# Side-chain swaps in a minibinder against Dirigent protein 8

The target is Dirigent protein 8 from Arabidopsis thaliana.

Target sequence: DELGRTMNGKHLGPYKKEKLTHLRVYWHNSVNGRNPSSVMIQQPVLNSSLSGSITMMDDPLTFDVPRNATVVGQAQGMYVAAAQGEIGFLMVMNFAFTTGKYNGSTITILGRNVVMSKVREMPVVGGSGIFRFARGYVEARTKSFDLKAGC

Starting binder, the first reference: SEFPVTEEEYLNAMLALARGEELGDDNPLAGFGQNLVSGSLYIYGNPEARPRRERAFRRFEEINERSEREGLSPEEYDALVQEVLDDYEREQ

The two are predicted to dock like this:
């Protein structure tokens, strides 16, 4: 029976509507000062390159620019300086939401971040909670850089 | 360049931080580090929806580019994004 067997048991059929979601977040990365949100745990291999370094991050996410904006989640994971000839990172991270309708859910990102590029694309490879089976991508743009962000 | 510091300045500052050095107030990298990230997600991907999905993605990218260029208020940004989402839902 084509109606009973194909709708719920085997795969998403042509009648299943796709949920499309678009989010914009501000990712507050702080590597300097007394209370950095990101901390280098592995030093570069050579003193003239970042290559080989590993940084752990637990960075606040907000929906608005000001530092005192409501924190809606955390970007948690690591970035690895894998490139030898340019400044670029392998990003392995979750956006873990802590408020609102996405509370308790995560978006999982595994991708290449050439930080000096104007626009960087990184795949969304999955998620958890409401984002289970998610796919898609993120665009990252740097709005400012603060090496002195402190306590 | 559009990035606030050169590649060399970024590298030197990050290497100094890796060595545990503090950067002075006159360091050209003394801004606040903050990344704008926007993401477009789909759940339970439907192969037949791929052309609609890709059109919606291009519209989101245009909104992001406009926002960077013109500094759209949060309300203006959200309204434009919602229009794309509403059109997507209507077209299904």
């Amino acid at each position: 029976d084509e109606l009973g067997r194909t709708m719920n048991g085997k795969h998403l059929g042509p009648y299943k509507k796709e949920k499309l979601t678009h989010l914009r977040v501000y990712w507050h990365n702080s590597v300097n000062g007394r209370n950095p949100s990101s901390v280098m745990i592995q030093q570069p291999v050579l003193n003239s390159s970042l290559s080989g370094s590993i940084t752990m991050m637990d960075d606040p996410l907000t929906f608005d620019v000001p530092r005192n904006a409501t924190v809606v989640g955390q970007a948690q994971g690591m970035y690895v300086a894998a490139a030898q000839g340019e400044i670029g990172f392998l990003m392995v991270m979750n956006f873990a939401f802590t408020t609102g309708k996405y509370n308790g859910s995560t978006i999982t990102i595994l991708g290449r971040n050439v930080v000096m590029s104007k626009v960087r694309e990184m795949p969304v490879v999955g998620g958890s909670g409401i984002f289970r089976f998610a796919r898609g991508y993120v665009e990252a743009r740097t709005k400012s850089f603060d090496l002195k962000a402190g306590c | 360049s559009e990035f606030p510091v050169t590649e060399e300045e970024y590298l030197n500052a990050m290497l100094a931080l890796a060595r545990g050095e503090e950067l002075g107030d006159d360091n050209p990298l003394a801004g606040f580090g903050q990344n704008l990230v926007s993401g477009s997600l789909y759940i339970y991907g439907n192969p037949e929806a791929r052309p609609r999905r890709e059109r919606a993605f291009r519209r989101f990218e245009e909104i992001n580019e406009r926002s960077e260029r013109e500094g759209l208020s949060p309300e203006e940004y959200d309204a434009l994004v919602q229009e794309v989402l509403d059109d997507y839902e209507r077209e299904q």

Every structure and outcome here reflects a computed view of the interface, not a measurement.

## Serine 40 to glutamate, phenylalanine 60 to isoleucine

For this double swap, the predicted call is far worse. In the reference, binder Ser40 sits in a strand and hydrogen-bonds to target His22, while Phe60, in the binder's second helix, rests against target Leu20 and His22. The mutant cannot be placed reliably, so its contacts cannot tell us which swap is responsible.

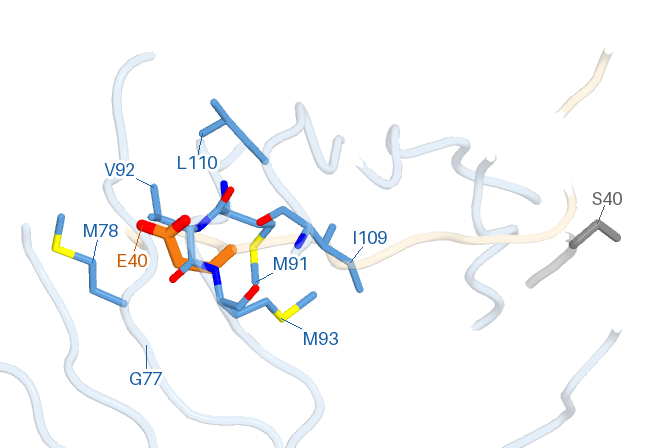
Serine 40 to glutamate, overlaid on the reference pose near target Gly77, Met78, Met91, Met93 and Ile109, with the old side chain gray, the new orange and target residues blue. The close-ups each come from a single predicted structure, whose polar contacts are dashed; the text goes by what most predictions agree on, which may be fewer bonds.

## Phenylalanine 3 to leucine

If you swap phenylalanine 3 to leucine, predicted binding goes down. This binder loop residue keeps target Met116 and Thr142 but loses Val115, plausibly because leucine has less reach. Binder Gln34 also loses contacts.

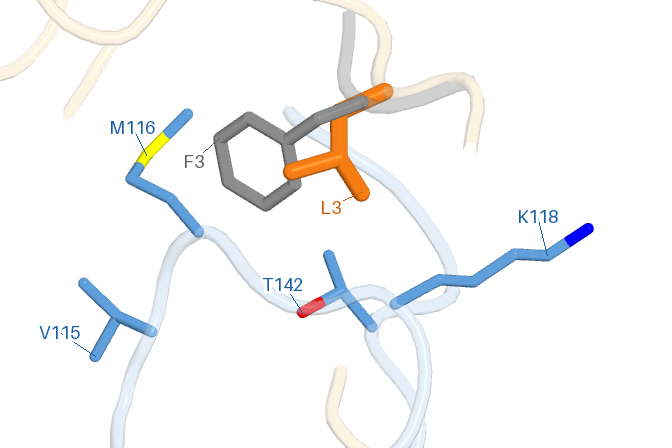
Phenylalanine 3 to leucine, beside target Val115, Met116, Lys118 and Thr142.

## Alanine 13 to tyrosine, glutamate 61 to valine

These swaps together are neutral for predicted affinity. In the binder's first helix, Ala13 has no steady partner, whereas Tyr13 hydrogen-bonds to target Asn32 and touches Leu147. In the second helix, Val61 removes a negative charge near target Glu139 but gives up a hydrogen bond to Tyr137. Gains and losses may cancel.

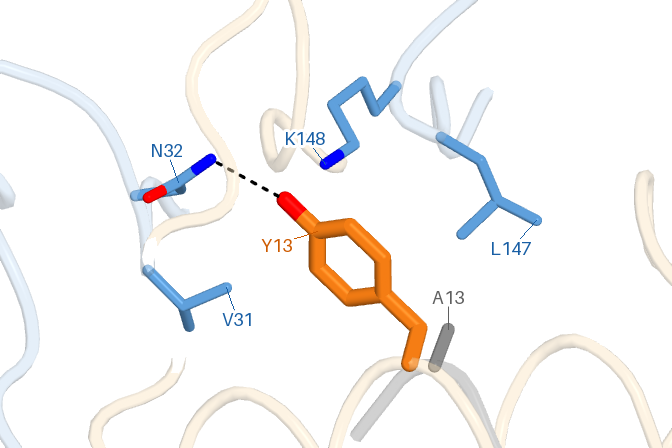
Alanine 13 to tyrosine, near target Val31, Asn32, Leu147 and Lys148.

## Phenylalanine 57 to leucine

Phenylalanine 57 to leucine is expected to leave the binder holding less tightly. From the second helix, the ring spans target Leu20 and Tyr137, while leucine reaches only Tyr137. Covering both seems to matter.

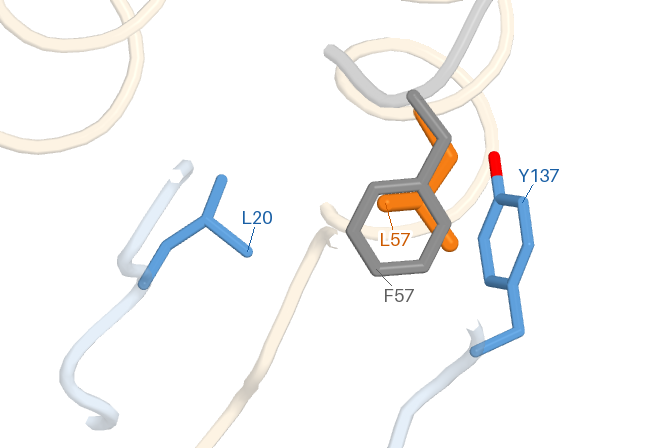
Phenylalanine 57 to leucine, with target Leu20 and Tyr137.

## Glycine 31 to asparagine

Modelled binding under this swap is improved, and the mutant becomes the reference. The contacts do not readily explain why. Binder Gly31, in a loop, makes a backbone hydrogen bond with target Phe145, while Asn31 has no steady partner here. Elsewhere, binder Asn46 gains contact with target Glu18, but binder Tyr10 and Gln34 lose contacts.

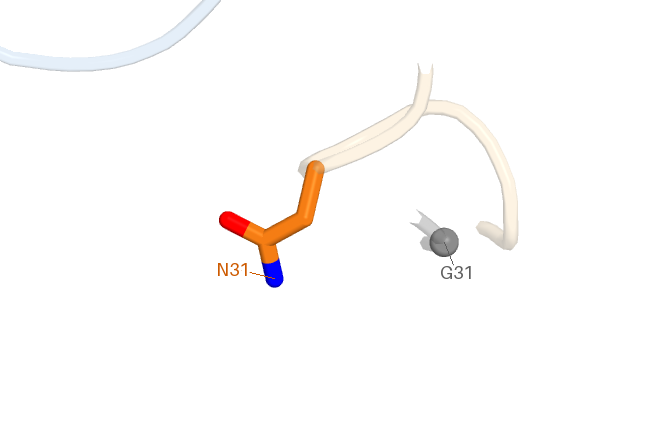
Glycine 31 to asparagine, with the old binder overlaid on the new pose and no target residue close enough to draw.

## Phenylalanine 3 to leucine, isoleucine 43 to lysine

Make both swaps and predicted binding goes up, so both enter the reference. At the end of the binder's strand, Lys43 trades isoleucine's packing against target Phe131 and Ala134 for hydrogen bonds to the backbone of Ile130 and Arg132, whose carbonyls should suit its ammonium group. Binder Leu3 again loses target Val115. Its earlier setback points to lysine as the helpful swap, though that was against a different reference.

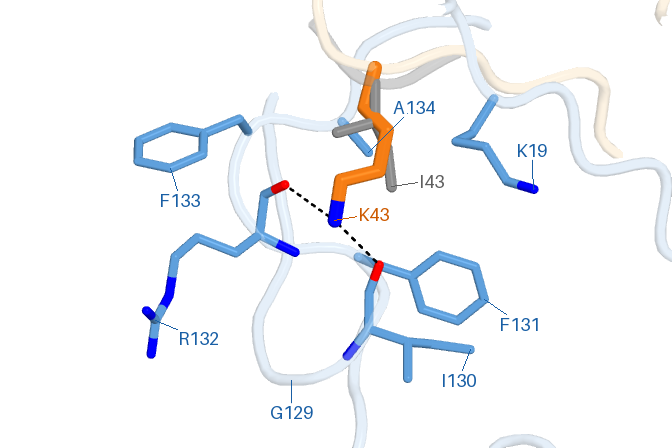
Isoleucine 43 to lysine, beside target Lys19 and Gly129 through Ala134.

## Asparagine 35 to tyrosine, glutamate 48 to arginine

Introducing this pair leaves computed affinity about the same. On the binder's strand, Tyr35 keeps target Trp27 and exchanges a hydrogen bond to Arg120 for packing against Asn29, Thr142 and Phe145, perhaps an even trade. Binder position 48, in the second helix, has no steady contact either way.

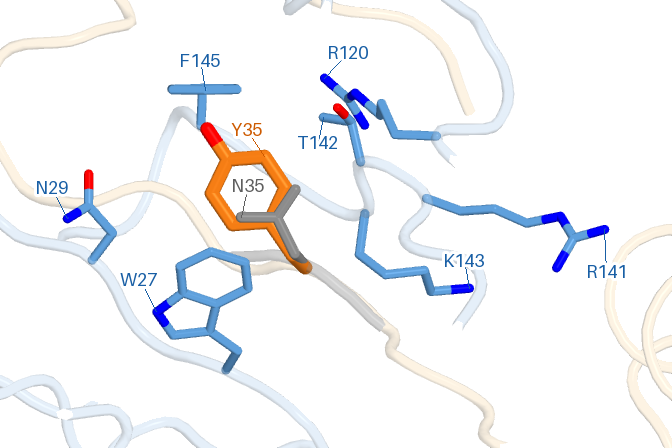
Asparagine 35 to tyrosine, among target Trp27, Asn29, Arg120, Thr142 and Phe145.

## Proline 4 to leucine, valine 81 to tyrosine

The predicted call on this mutant is far worse. Binder loop position 4 has no steady partner before or after, and position 81, in the third helix, still touches target His22. However, binder Ser40 loses its hydrogen bond to that histidine. The bulky tyrosine may crowd the site, or losing proline may loosen the loop; the effects cannot be separated.

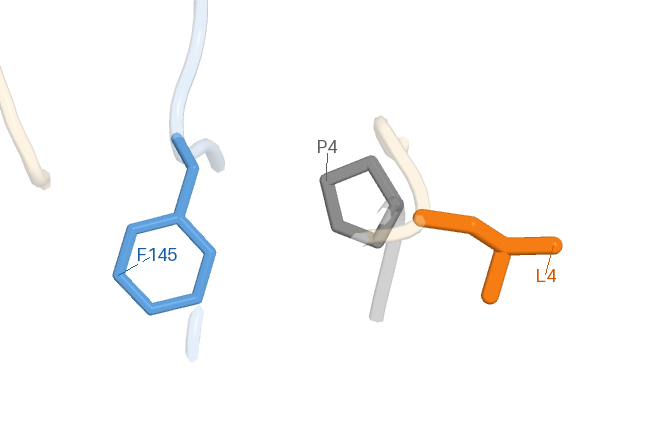
Proline 4 to leucine, near target Phe145.

## Leucine 36 to valine

If you swap leucine 36 to valine, predicted binding stays put. This binder strand residue still lies against target Arg24 and Tyr26, and its other packing shifts from Lys143 to Arg141. Valine suits strands and the backbone pairing survives, which may explain the tolerance.

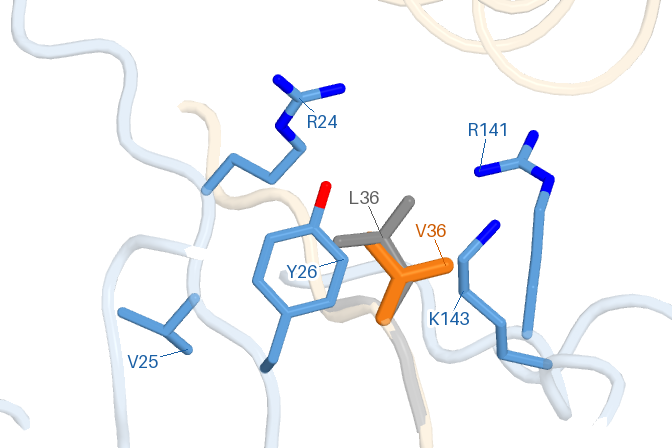
Leucine 36 to valine, with target Arg24, Tyr26, Arg141 and Lys143.

## Serine 38 to aspartate, glycine 39 to serine

These neighboring strand swaps are neutral for modelled affinity. Binder Asp38 adds salt bridges to target Arg24 and Arg141, and binder Ser39 adds packing against target Leu23, with the backbone pairing intact. The cost of desolvating the charges, or contacts lost at binder Gln34 and Asn46, may offset these gains.

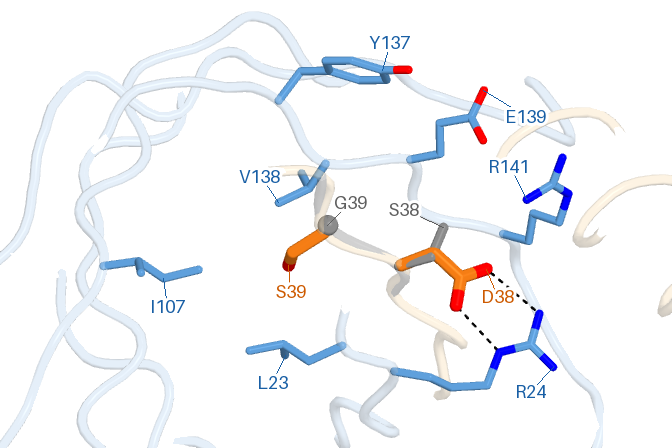
Serine 38 to aspartate and glycine 39 to serine, near target Leu23, Arg24, Glu139 and Arg141.

## Leucine 15 to arginine, phenylalanine 60 to glutamine

This mutant is expected to bind far less tightly. In the binder's first helix, Leu15 nestles against target Asn47, Ser48 and Leu50; arginine hydrogen-bonds to that loop's backbone but abandons Leu50. Binder Gln60 replaces ring packing against target His22 with a hydrogen bond, and binder Ser40 again loses its bond to His22. Polar contacts appear a poor exchange for hydrophobic ones at one or both sites.

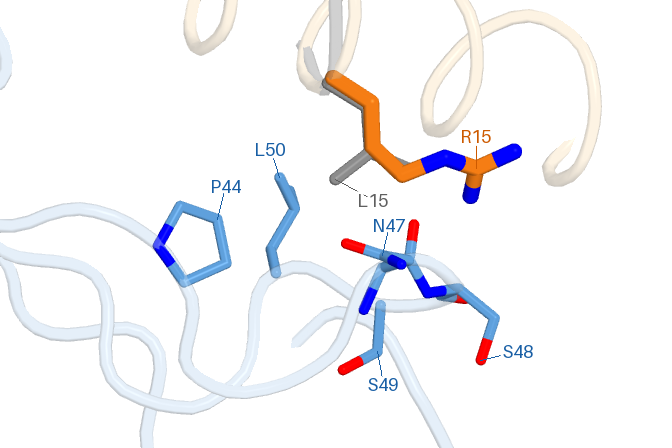
Leucine 15 to arginine, beside target Pro44 and Asn47 through Leu50.

## Leucine 36 to glutamate, glycine 45 to tyrosine

Predicted binding under these swaps is improved, and both join the reference. Binder Glu36 keeps leucine's packing against target Arg24, Tyr26 and Lys143, adding a salt bridge to Arg24 and a hydrogen bond to Tyr26. In the binder's loop, Gly45 only grazes target Glu18, and Tyr45 only grazes target Tyr15 and Glu18. Matching an acid to a basic patch is the likelier explanation, although neither swap is tested alone.

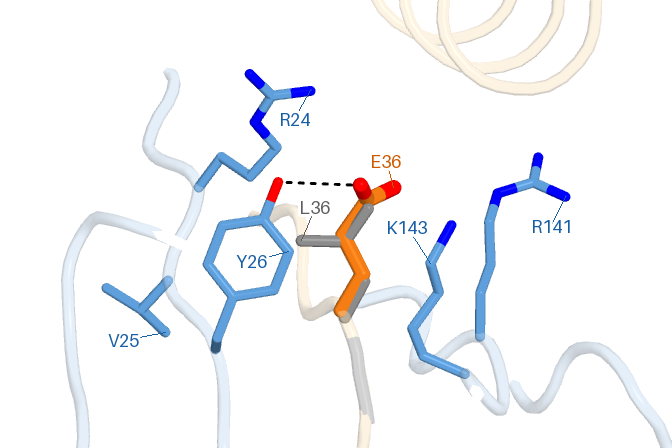
Leucine 36 to glutamate, with target Arg24, Tyr26, Arg141 and Lys143.

## Leucine 17 to valine

Introducing this swap leaves predicted affinity essentially unchanged. Leu17, in the binder's first helix, leans on target Val31, which the shorter valine hardly reaches. That contact seems dispensable, though a new salt bridge from binder Glu89 to target Lys17 could compensate.

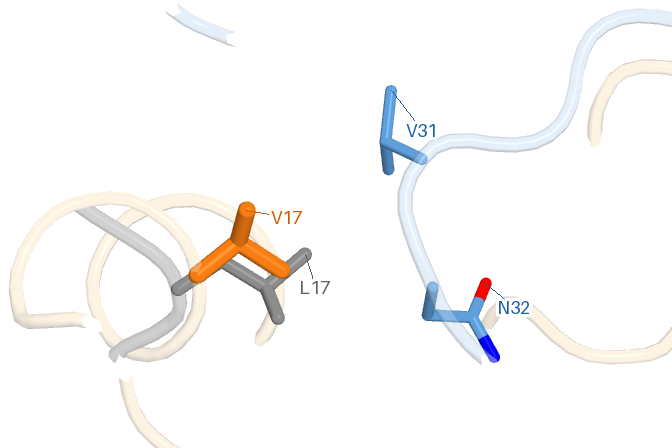
Leucine 17 to valine, near target Val31 and Asn32.

## Glycine 39 to leucine, lysine 43 to arginine

For these strand swaps, the computed call is no real difference. Binder Leu39 adds packing against target Leu23, Phe95, Ile107 and Val138. Binder Arg43 keeps lysine's hydrogen bond to the backbone of target Ile130 and also touches Phe131 and Ala134. The contacts do not explain why the extra packing brings nothing.

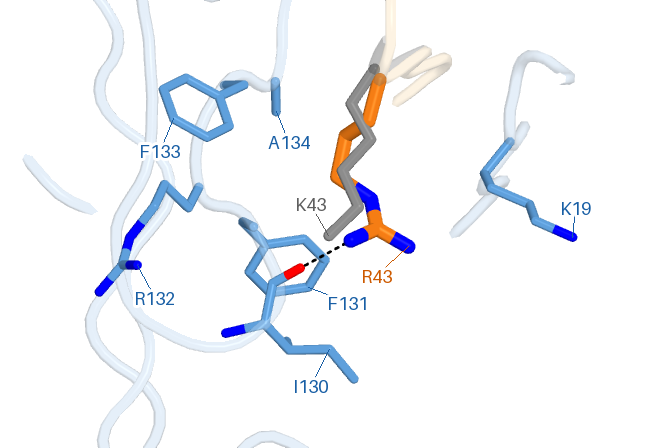
Lysine 43 to arginine, beside target Lys19 and Ile130 through Ala134.

## Serine 38 to threonine, arginine 53 to lysine

Make these two swaps and modelled binding goes down. On the binder's strand, Thr38 adds contact with target Arg24. In the second helix, Lys53 keeps the salt bridge to target Glu18 but shifts its packing from Glu18 to Leu20. Arginine's broad guanidinium may fit better there, but threonine could also be responsible.

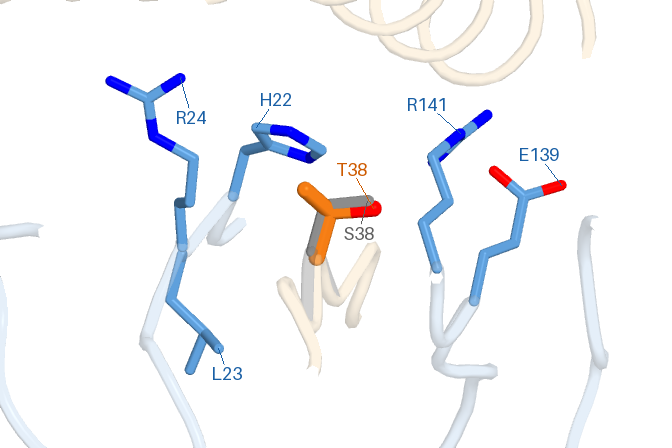
Serine 38 to threonine, near target His22, Arg24, Glu139 and Arg141.

## Glutamate 68 to aspartate

This swap is neutral for predicted affinity, so the reference stands. From the binder's second helix, either acid forms salt bridges with target Lys118 and Lys143, whose flexibility probably accommodates the shorter side chain.

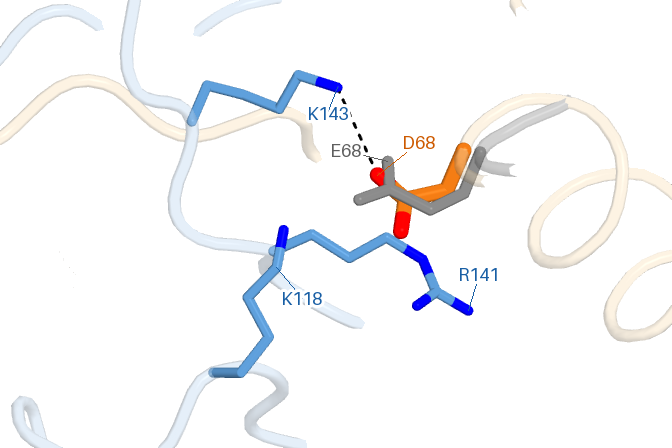
Glutamate 68 to aspartate, with target Lys118, Arg141 and Lys143.

## The resulting binder and what the target wants

The best design carries phenylalanine 3 to leucine, glycine 31 to asparagine, leucine 36 to glutamate, isoleucine 43 to lysine and glycine 45 to tyrosine. It is predicted to bind far better than the start, with a confidently modelled interface.

Final sequence: SELPVTEEEYLNAMLALARGEELGDDNPLANFGQNEVSGSLYKYYNPEARPRRERAFRRFEEINERSEREGLSPEEYDALVQEVLDDYEREQ

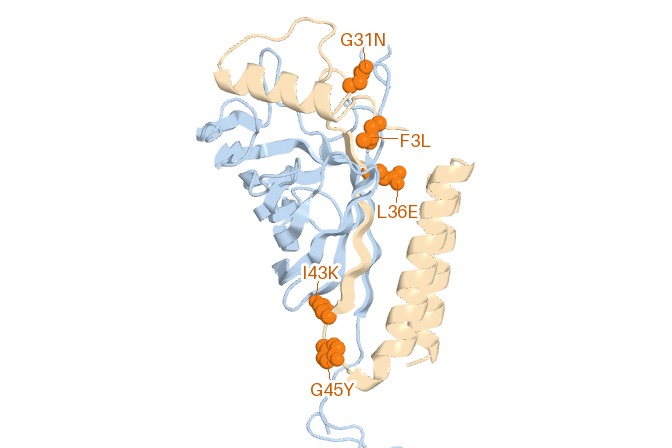
The final complex, with the target pale blue, the binder pale orange and side chains that differ from the start as orange spheres.

The predictions favor a binder whose strand, residues 34 to 43, pairs with target backbone on both sides, with Val37 and Leu41 against hydrophobic target residues. Along it they favor glutamate at 36, facing target Arg24 and Tyr26, and a long basic hydrogen-bond donor at 43, although both preferences come from paired swaps. Asparagine at binder 31 helps on its own, for unclear reasons.

In the binder's helices, they favor keeping Phe57 across target Leu20 and Tyr137 and, less certainly, Leu15 against target Leu50 and Arg53 against target Glu18. Extra contacts at binder positions 13, 35, 38 and 39 bring no predicted gain in the combinations tried. Above all, the predictions favor avoiding changes around target His22: every far worse mutant alters binder Ser40, Phe60 or Val81, albeit alongside another swap. A small hydroxyl, an aromatic ring and a compact hydrophobe, respectively, look safest there.